The target is a bacterial protein of the DUF1428 family, or possibly one domain of it, and the binder is a nanobody of 116 residues. All structures here are models of the complex, and the binding outcomes are computed from them rather than measured.

Target sequence: MSQYFDAFVIPVPRANLETYKRISKEWGNAHLRHGALYFSDSISDDAKSGKITSFPQAVQLKDDEVIALGWVVYRNKEDRDRISKAVMEDPQLKESMDPSKMPFDGKRMFWGGFESIIGLAGGR

Starting nanobody: QVQLQESGGGLVQAGGSLRLSCAASGNTSSLNNAGWYRQAPGKEREFVAGIYFPFTDYADSVKGRFTISRDNAKNTVYLQMNSLKPEDTAVYYCAARLPGEPDPYWGQGTQVTVSS

The two are predicted to dock like this:
């Protein structure tokens, strides 16, 4: 019936963006290898701090950071559960990264699953 | 639901080593976002080491002395603590975060005491 999404919200220091982009590409490729339908990662441009709620507040964003918004699309939740587990065991992903050189603060990132309720595609 | 159980704490002399274990049970398949925190008497709980697959991270005060690792087959995370100092004395807590959960699950803690 409906596709399933994981969204990742990550505070990334601007100084680490080159490294982050490379890591994000490997992360996305690992998901696609295991059967995810789509992967995208984007950085904030006009996501300003608010008084009540905002993207910067959600990750306790520092002045030298941007917000990365990552998306993984799956056929359904069962595929998401299977694929995400397989990615966490992927030896090619482990080999491509230095585990001591994390380019962001993992304590301030968060992620979770979403069930698609409307899916519309435009021409482009 | 996830339950976390720490083990391996104890009394050790300065310069010694200990290995802490955190075994996860319940509805979890892998420990890919898990870590260790510690709390000394009268102090705030502080971050020690974490796994944010495929990365690991350490507090500055323990870099080079402590190593975090995991065994997915056993659903267990380890903290190898070498070159222990009296300042490392604390209750050590395992924590794990699951997708969509805003707060980590916590273990009950294991005491580490480092004597001079």
């Amino acid at each position: 019936m409906s596709q399933y999404f994981d969204a990742f919200v990550i505070p990334v220091p601007r100084a680490n963006l080159e490294t982050y982009k490379r890591i994000s590409k490997e992360w996305g490729n690992a998901h696609l290898r295991h059967g995810a339908l789509y992967f995208s990662d984007s950085i904030s441009d006009d996501a300003k701090s608010g008084k009540i709620t905002s993207f910067p507040q959600a990750v306790q964003l520092k002045d030298d950071e941007v917000i990365a918004l990552g998306w993984v699309v799956y056929r359904n939740k069962e595929d998401r559960d299977r694929i995400s587990k397989a990615v966490m065991e992927d030896p090619q992903l482990k080999e491509s990264m230095d585990p001591s050189k994390m380019p962001f603060d993992g304590k301030r990132m968060f992620w979770g699953g979403f069930e698609s309720i409307i899916g519309l595609a435009g021409g482009r | 639901q996830v339950q976390l159980q720490e083990s391996g704490g104890g009394l050790v002399q300065a310069g010694g080593s200990l290995r802490l274990s955190c075994a996860a049970s319940g509805n979890t398949s892998s420990l890919n976002n898990a870590g260790w925190y510690r709390q000394a008497p009268g102090k705030e709980r502080e971050f020690v080491a974490g796994i944010y697959f495929p990365f690991t991270d350490y507090a500055d005060s323990v870099k080079g002395r402590f190593t975090i690792s995991r065994d997915n087959a056993k659903n267990t995370v380890y903290l190898q603590m070498n070159s222990l100092k009296p300042e490392d004395t604390a209750v050590y807590y395992c924590a794990a975060r699951l997708p969509g959960e805003p707060d980590p699950y916590w273990g009950q803690g294991t005491q580490v005491t480092v004597s001079s």

The site combines helical residues (Ile23, Trp27, Met88, Met97), strand residues (Phe8, Trp111) and a largely looped stretch from Ser100 to Met109. Numbering is sequential along each chain and follows no antibody scheme. Mutated residues always belong to the binder, and their contact partners to the target. Each mutant is built on and compared with the baseline, the best design so far.

The first mutant is Tyr52→Phe + Pro54→Gly, in CDR2. Tyr52 lies against target Met102, Gly106 and Lys107, and Pro54 against Met97. Predicted affinity improves, and this mutant becomes the baseline. Phe52 keeps the same partners, while Gly54 only grazes the target. Binder Arg70 loses a hydrogen bond to the Met88 backbone, but binder Phe53 gains Phe8, Met109 and Trp111. A more flexible loop may let that ring settle among these hydrophobic residues.

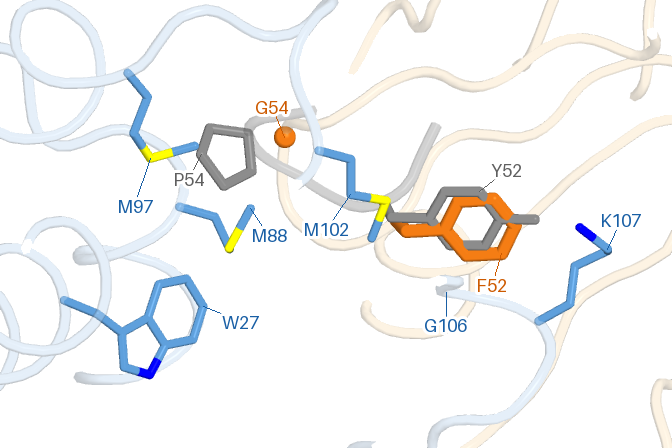
Tyr52→Phe + Pro54→Gly near target Met97, Met102 and Lys107, with old side chains gray, new ones orange and target residues blue. Only one of the repeated predictions is pictured each time, with dashes for its possible hydrogen bonds; the text counts only contacts that most of the models share.

In Phe55→Leu + Leu98→Gly, the original phenylalanine touches target Ile23, Met97 and much of the following loop, whereas Leu98 in CDR3 merely brushes Trp111. The modelled interface binds better, and both mutations are carried forward. Leu55 retains target Ile23, Met97, Pro99 and Met102, and Gly98 remains peripheral. Leucine may fit this greasy patch more comfortably, although the contacts offer no clear explanation.

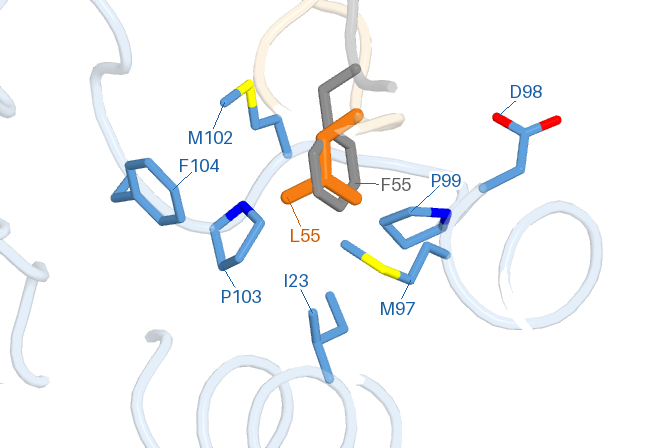
Phe55→Leu beside target Ile23, Met97 and Met102.

Phe53→Leu + Arg97→Val alters a ring seated among target Phe8, Trp27, Met88, Met109 and Trp111, and an arginine hydrogen-bonded to the Met109 backbone. The pair seems to hurt predicted binding severely. Leu53 loses Met88 and Trp111, and Val97 makes no lasting contact. Either reduced packing or the missing bond could be responsible.

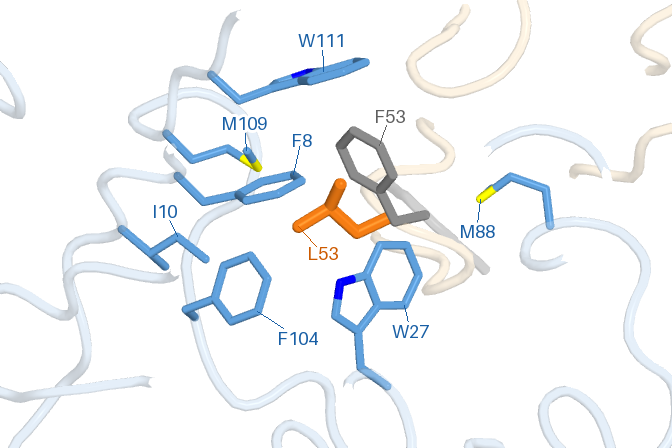
Phe53→Leu among target Phe8, Trp27, Met88 and Trp111.

Gly54→Val + Gly100→Asn replaces one glycine that skims target Met88 and Met97 and another that forms a backbone hydrogen bond with Trp111. It yields a far looser predicted binder, which cannot be placed reliably on the target. Either position may lack room for the added side chain or need glycine's backbone freedom.

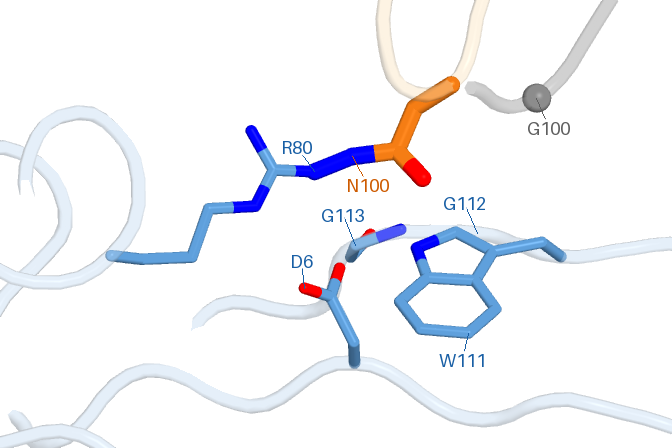
Gly100→Asn near target Arg80, Trp111 and Gly112.

Phe53→Tyr + Gly54→Ala modifies the ring between target Trp27 and Trp111 together with its lightly contacting neighbour. Predicted affinity falls. Tyr53 packs against Trp27, Val87 and Met88, ceding Met109 and Trp111 to binder Phe52, and Ala54 meets Lys94 and Met97. The added methyl may hinder the loop, but its effect cannot be separated from that of the hydroxyl.

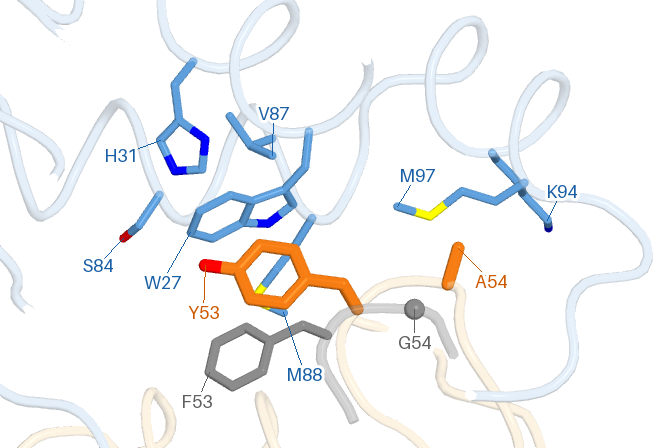
Phe53→Tyr + Gly54→Ala beside target Trp27, Met88, Lys94 and Met97.

Asn33→Gln + Pro99→Ile changes a CDR1 and a CDR3 residue that both rest on target Trp111. The interface is predicted to bind much worse. Gln33 instead hydrogen-bonds to the Gly106 backbone, and Ile99 touches Arg80, Trp111 and Gly112. Binder Phe52 leaves Met102 and Gly106, and binder Phe53 leaves Phe8. The new contacts may fail to compensate for the loss of proline's rigidity.

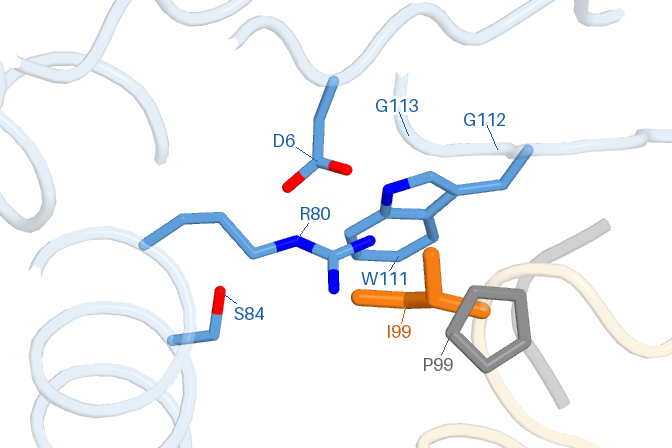
Pro99→Ile near target Arg80, Trp111 and Gly112.

Phe52→Asp + Arg97→Met removes the ring on target Met102, Gly106 and Lys107, along with the arginine that bonds to Met109. Modelled binding suffers greatly, and no dependable arrangement emerges. A carboxylate is probably ill suited to this partly hydrophobic surface, and methionine cannot donate the arginine's hydrogen bond.

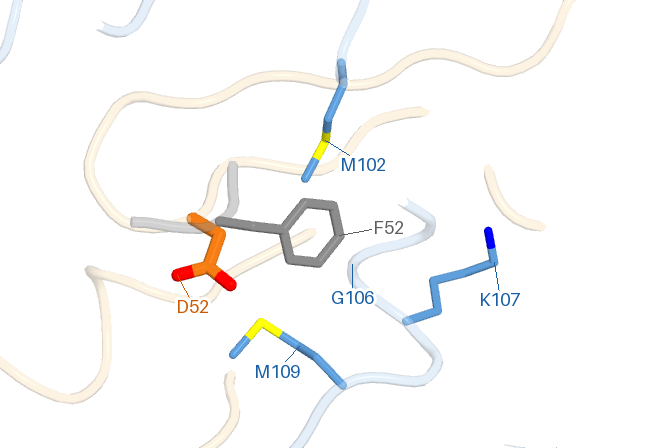
Phe52→Asp, laid onto the baseline pose, beside target Met102, Gly106 and Lys107.

In Asp57→Tyr + Gly98→Leu, the aspartate touches target Met102 near the similarly charged Asp105, and the glycine hardly reaches Trp111. The result is a much weaker predicted binder with an uncertain placement. Because earlier designs accommodated Leu98, suspicion falls on the bulk of Tyr57, though this remains an inference.

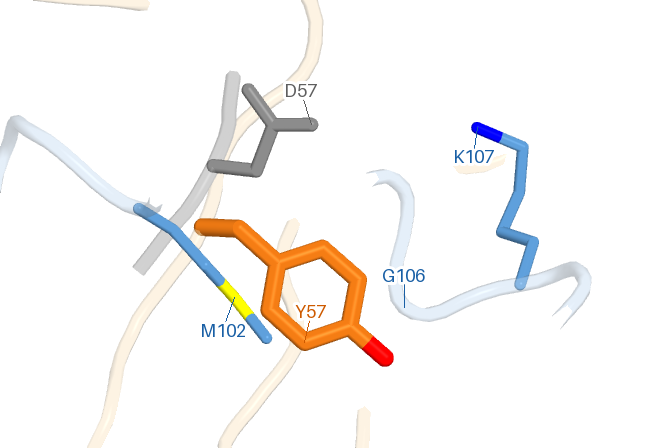
Asp57→Tyr near target Met102, Gly106 and Lys107.

Leu55→Ile + Pro99→Leu changes the leucine in the target's Ile23, Met97 and Met102 patch and the proline on Trp111. Predicted affinity drops sharply, and the complex is not modelled with confidence. Both mutants lacking binder Pro99 fare poorly, suggesting that it shapes CDR3, although isoleucine's branching near the backbone could also interfere.

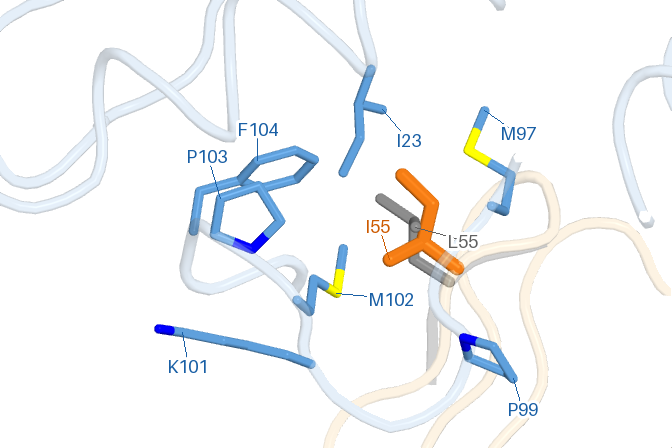
Leu55→Ile among target Ile23, Met97, Met102 and Phe104.

Phe53→Leu + Leu55→Tyr + Gly100→Gln alters the residues lying against target Trp27 and Met97, plus the glycine bonded to Trp111. This variant is expected to bind far worse, and its position is unresolved. The outcome is consistent with tight space at binder position 100, but the disturbed CDR2 packing could equally explain it.

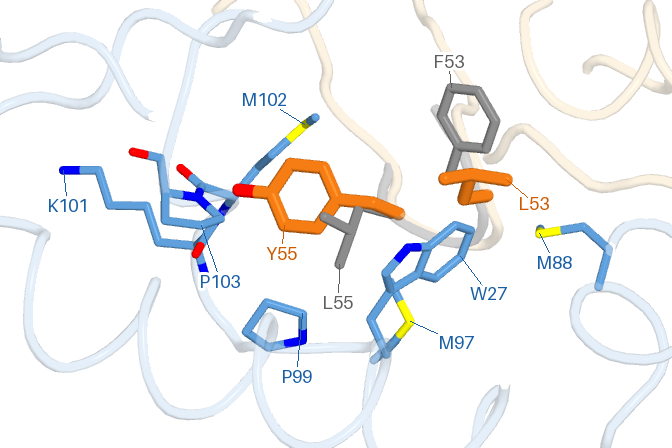
Leu55→Tyr + Phe53→Leu, laid onto the baseline pose, near target Trp27, Met88, Met97 and Met102.

Asn33→Arg + Gly100→Pro acts on residues that meet target Trp111 through packing and backbone bonding, respectively. It appears very damaging to predicted binding and leaves no trustworthy pose. Proline restricts the backbone and has no amide hydrogen, which may disrupt the pairing with the strand. Arg33 may also contribute.

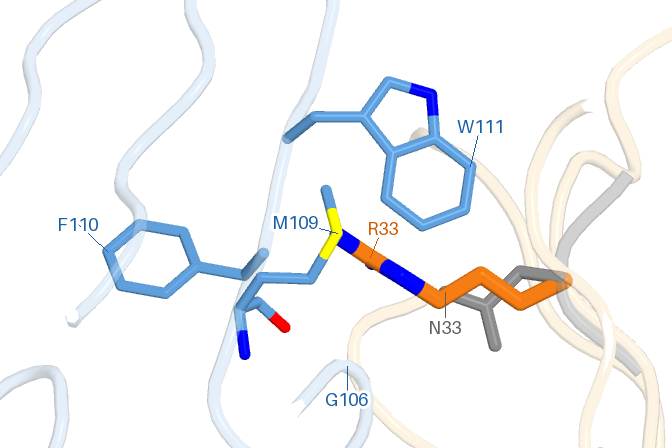
Asn33→Arg, laid onto the baseline pose, beside target Gly106, Met109 and Trp111.

Phe53→Ser + Arg97→Lys revisits the ring in the target's hydrophobic cluster and the donor to the Met109 backbone. It gives a far looser binder in the prediction. Lys97 preserves the hydrogen bond, but Ser53 touches only Trp27. Lost ring packing is the likelier cause, although lysine may be an imperfect substitute.

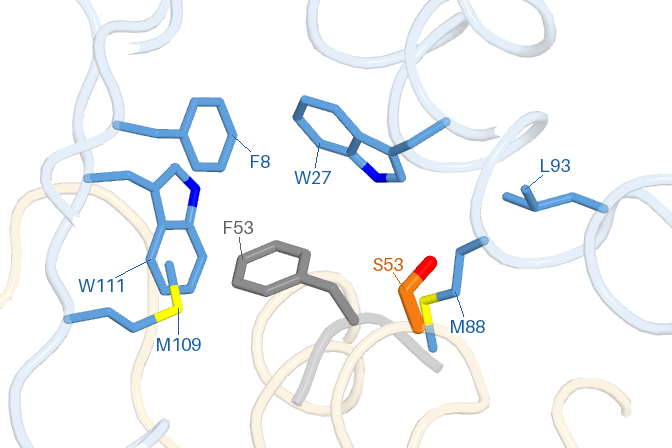
Phe53→Ser among target Phe8, Trp27, Met88 and Trp111.

Asp57→Leu + Arg97→Gly removes the acid beside target Met102 and Asp105 and the side chain bonded to Met109. Computed affinity is severely compromised, with no credible docking. Any relief of charge repulsion may be outweighed by the loss of the arginine.

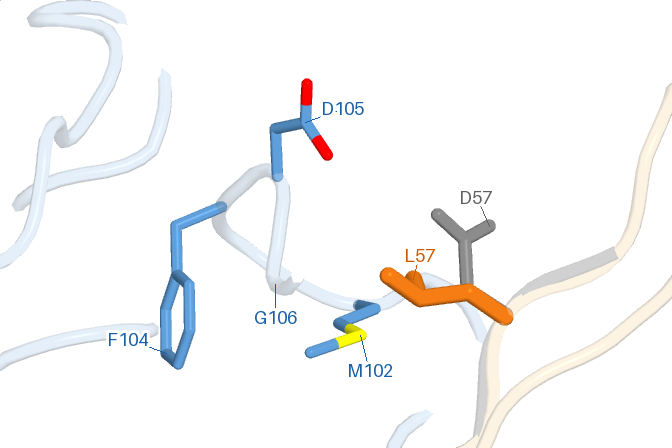
Asp57→Leu, laid onto the baseline pose, near target Met102, Phe104 and Asp105.

In Asn33→Arg + Gly54→Arg, the asparagine rests on target Trp111 and the glycine lies loosely by Met88 and Met97. The modelled interface binds much worse. The nanobody shifts, with Arg33 against Gly106 and Trp111 and Arg54 against Lys94. Repulsion from that lysine, added to crowding in the loop, is a plausible cause.

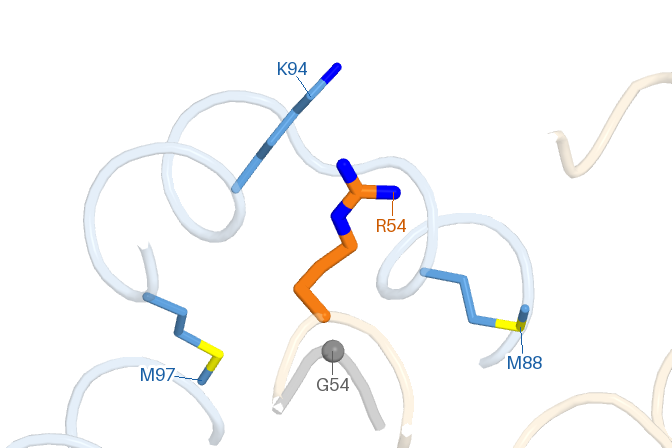
Gly54→Arg near target Met88, Lys94 and Met97.

Asn32→Gln + Asn33→Tyr + Phe53→Tyr changes the asparagines on target Met88 and Trp111 and the ring that contacts both. The combination helps predicted binding greatly and becomes the baseline. Gln32 keeps Met88 and adds a hydrogen bond to Trp111, while Tyr33 covers Gly106, Met109 and Trp111. Tyr53 packs against Trp27, Val87 and Met88, and binder Phe52 moves onto Met109 and Trp111. Binder Thr56 gains a backbone bond to Ser100. Tyr53 had the same partners in the poorer Ala54 mutant, so the gain probably depends on the new CDR1 residues, on keeping Gly54, or on both.

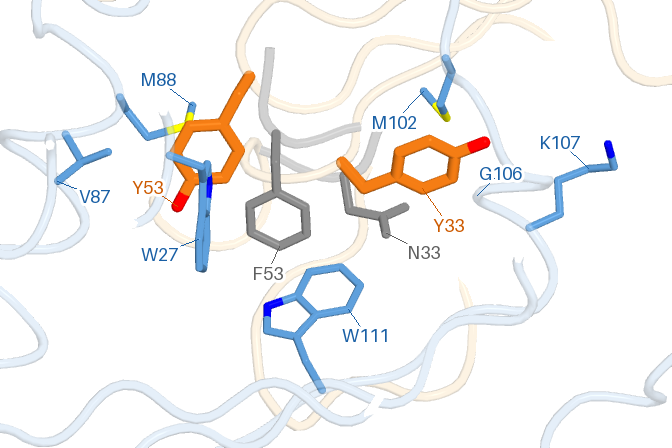
Phe53→Tyr + Asn33→Tyr near target Trp27, Met88, Gly106 and Trp111.

Phe52→Met + Thr56→Leu replaces the ring now on target Met109 and Trp111 and a threonine whose backbone bonds to Ser100 and Met102. It yields a looser predicted binder, so the baseline stands. Both new residues keep those contacts, but binder Tyr33 loses Met109 and Trp111, and binder Leu55 loses Phe104. The phenylalanine may help hold its neighbours in place.

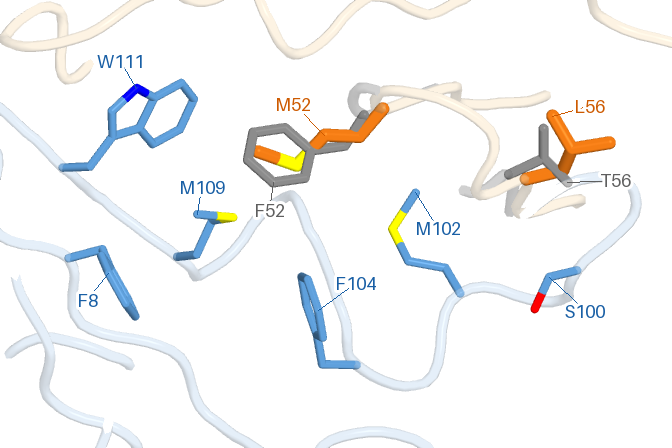
Phe52→Met + Thr56→Leu beside target Ser100, Met102, Met109 and Trp111.

The best design therefore carries Asn32→Gln + Asn33→Tyr + Tyr52→Phe + Phe53→Tyr + Pro54→Gly + Phe55→Leu + Leu98→Gly. Its interface is modelled with confidence, and it is predicted to bind far better than the starting nanobody.

Final nanobody: QVQLQESGGGLVQAGGSLRLSCAASGNTSSLQYAGWYRQAPGKEREFVAGIFYGLTDYADSVKGRFTISRDNAKNTVYLQMNSLKPEDTAVYYCAARGPGEPDPYWGQGTQVTVSS

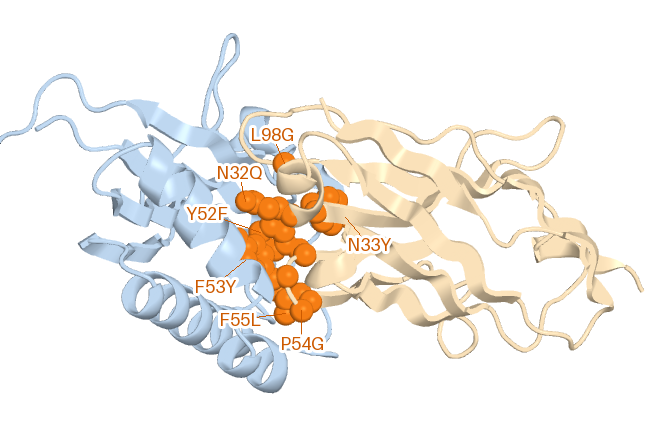
The whole final complex, with the target pale blue, the binder pale orange and side chains that differ from the start as orange spheres.

Because every mutant combines mutations, the preferences at single positions are inferred. The predictions favor aromatic residues at binder positions 33 and 52 over target Met109 and Trp111, and another at 53 against Trp27 and Met88. They also favor a glutamine at 32 that bonds to Trp111, and a leucine at 55 in the patch around Ile23, Met97 and Met102. This packing is secured by hydrogen bonds to the target backbone, from binder Thr56 to the loop, Arg97 to Gly106 and Met109, and Gly100 to Trp111. The favored designs keep binder Gly54 and Pro99, and also Asp57 despite its nearness to target Asp105. The changes to avoid are smaller, nonaromatic residues at binder positions 52 and 53, added side chains at 54 or 100, replacement of Arg97 or Pro99, and positive charge facing target Lys94.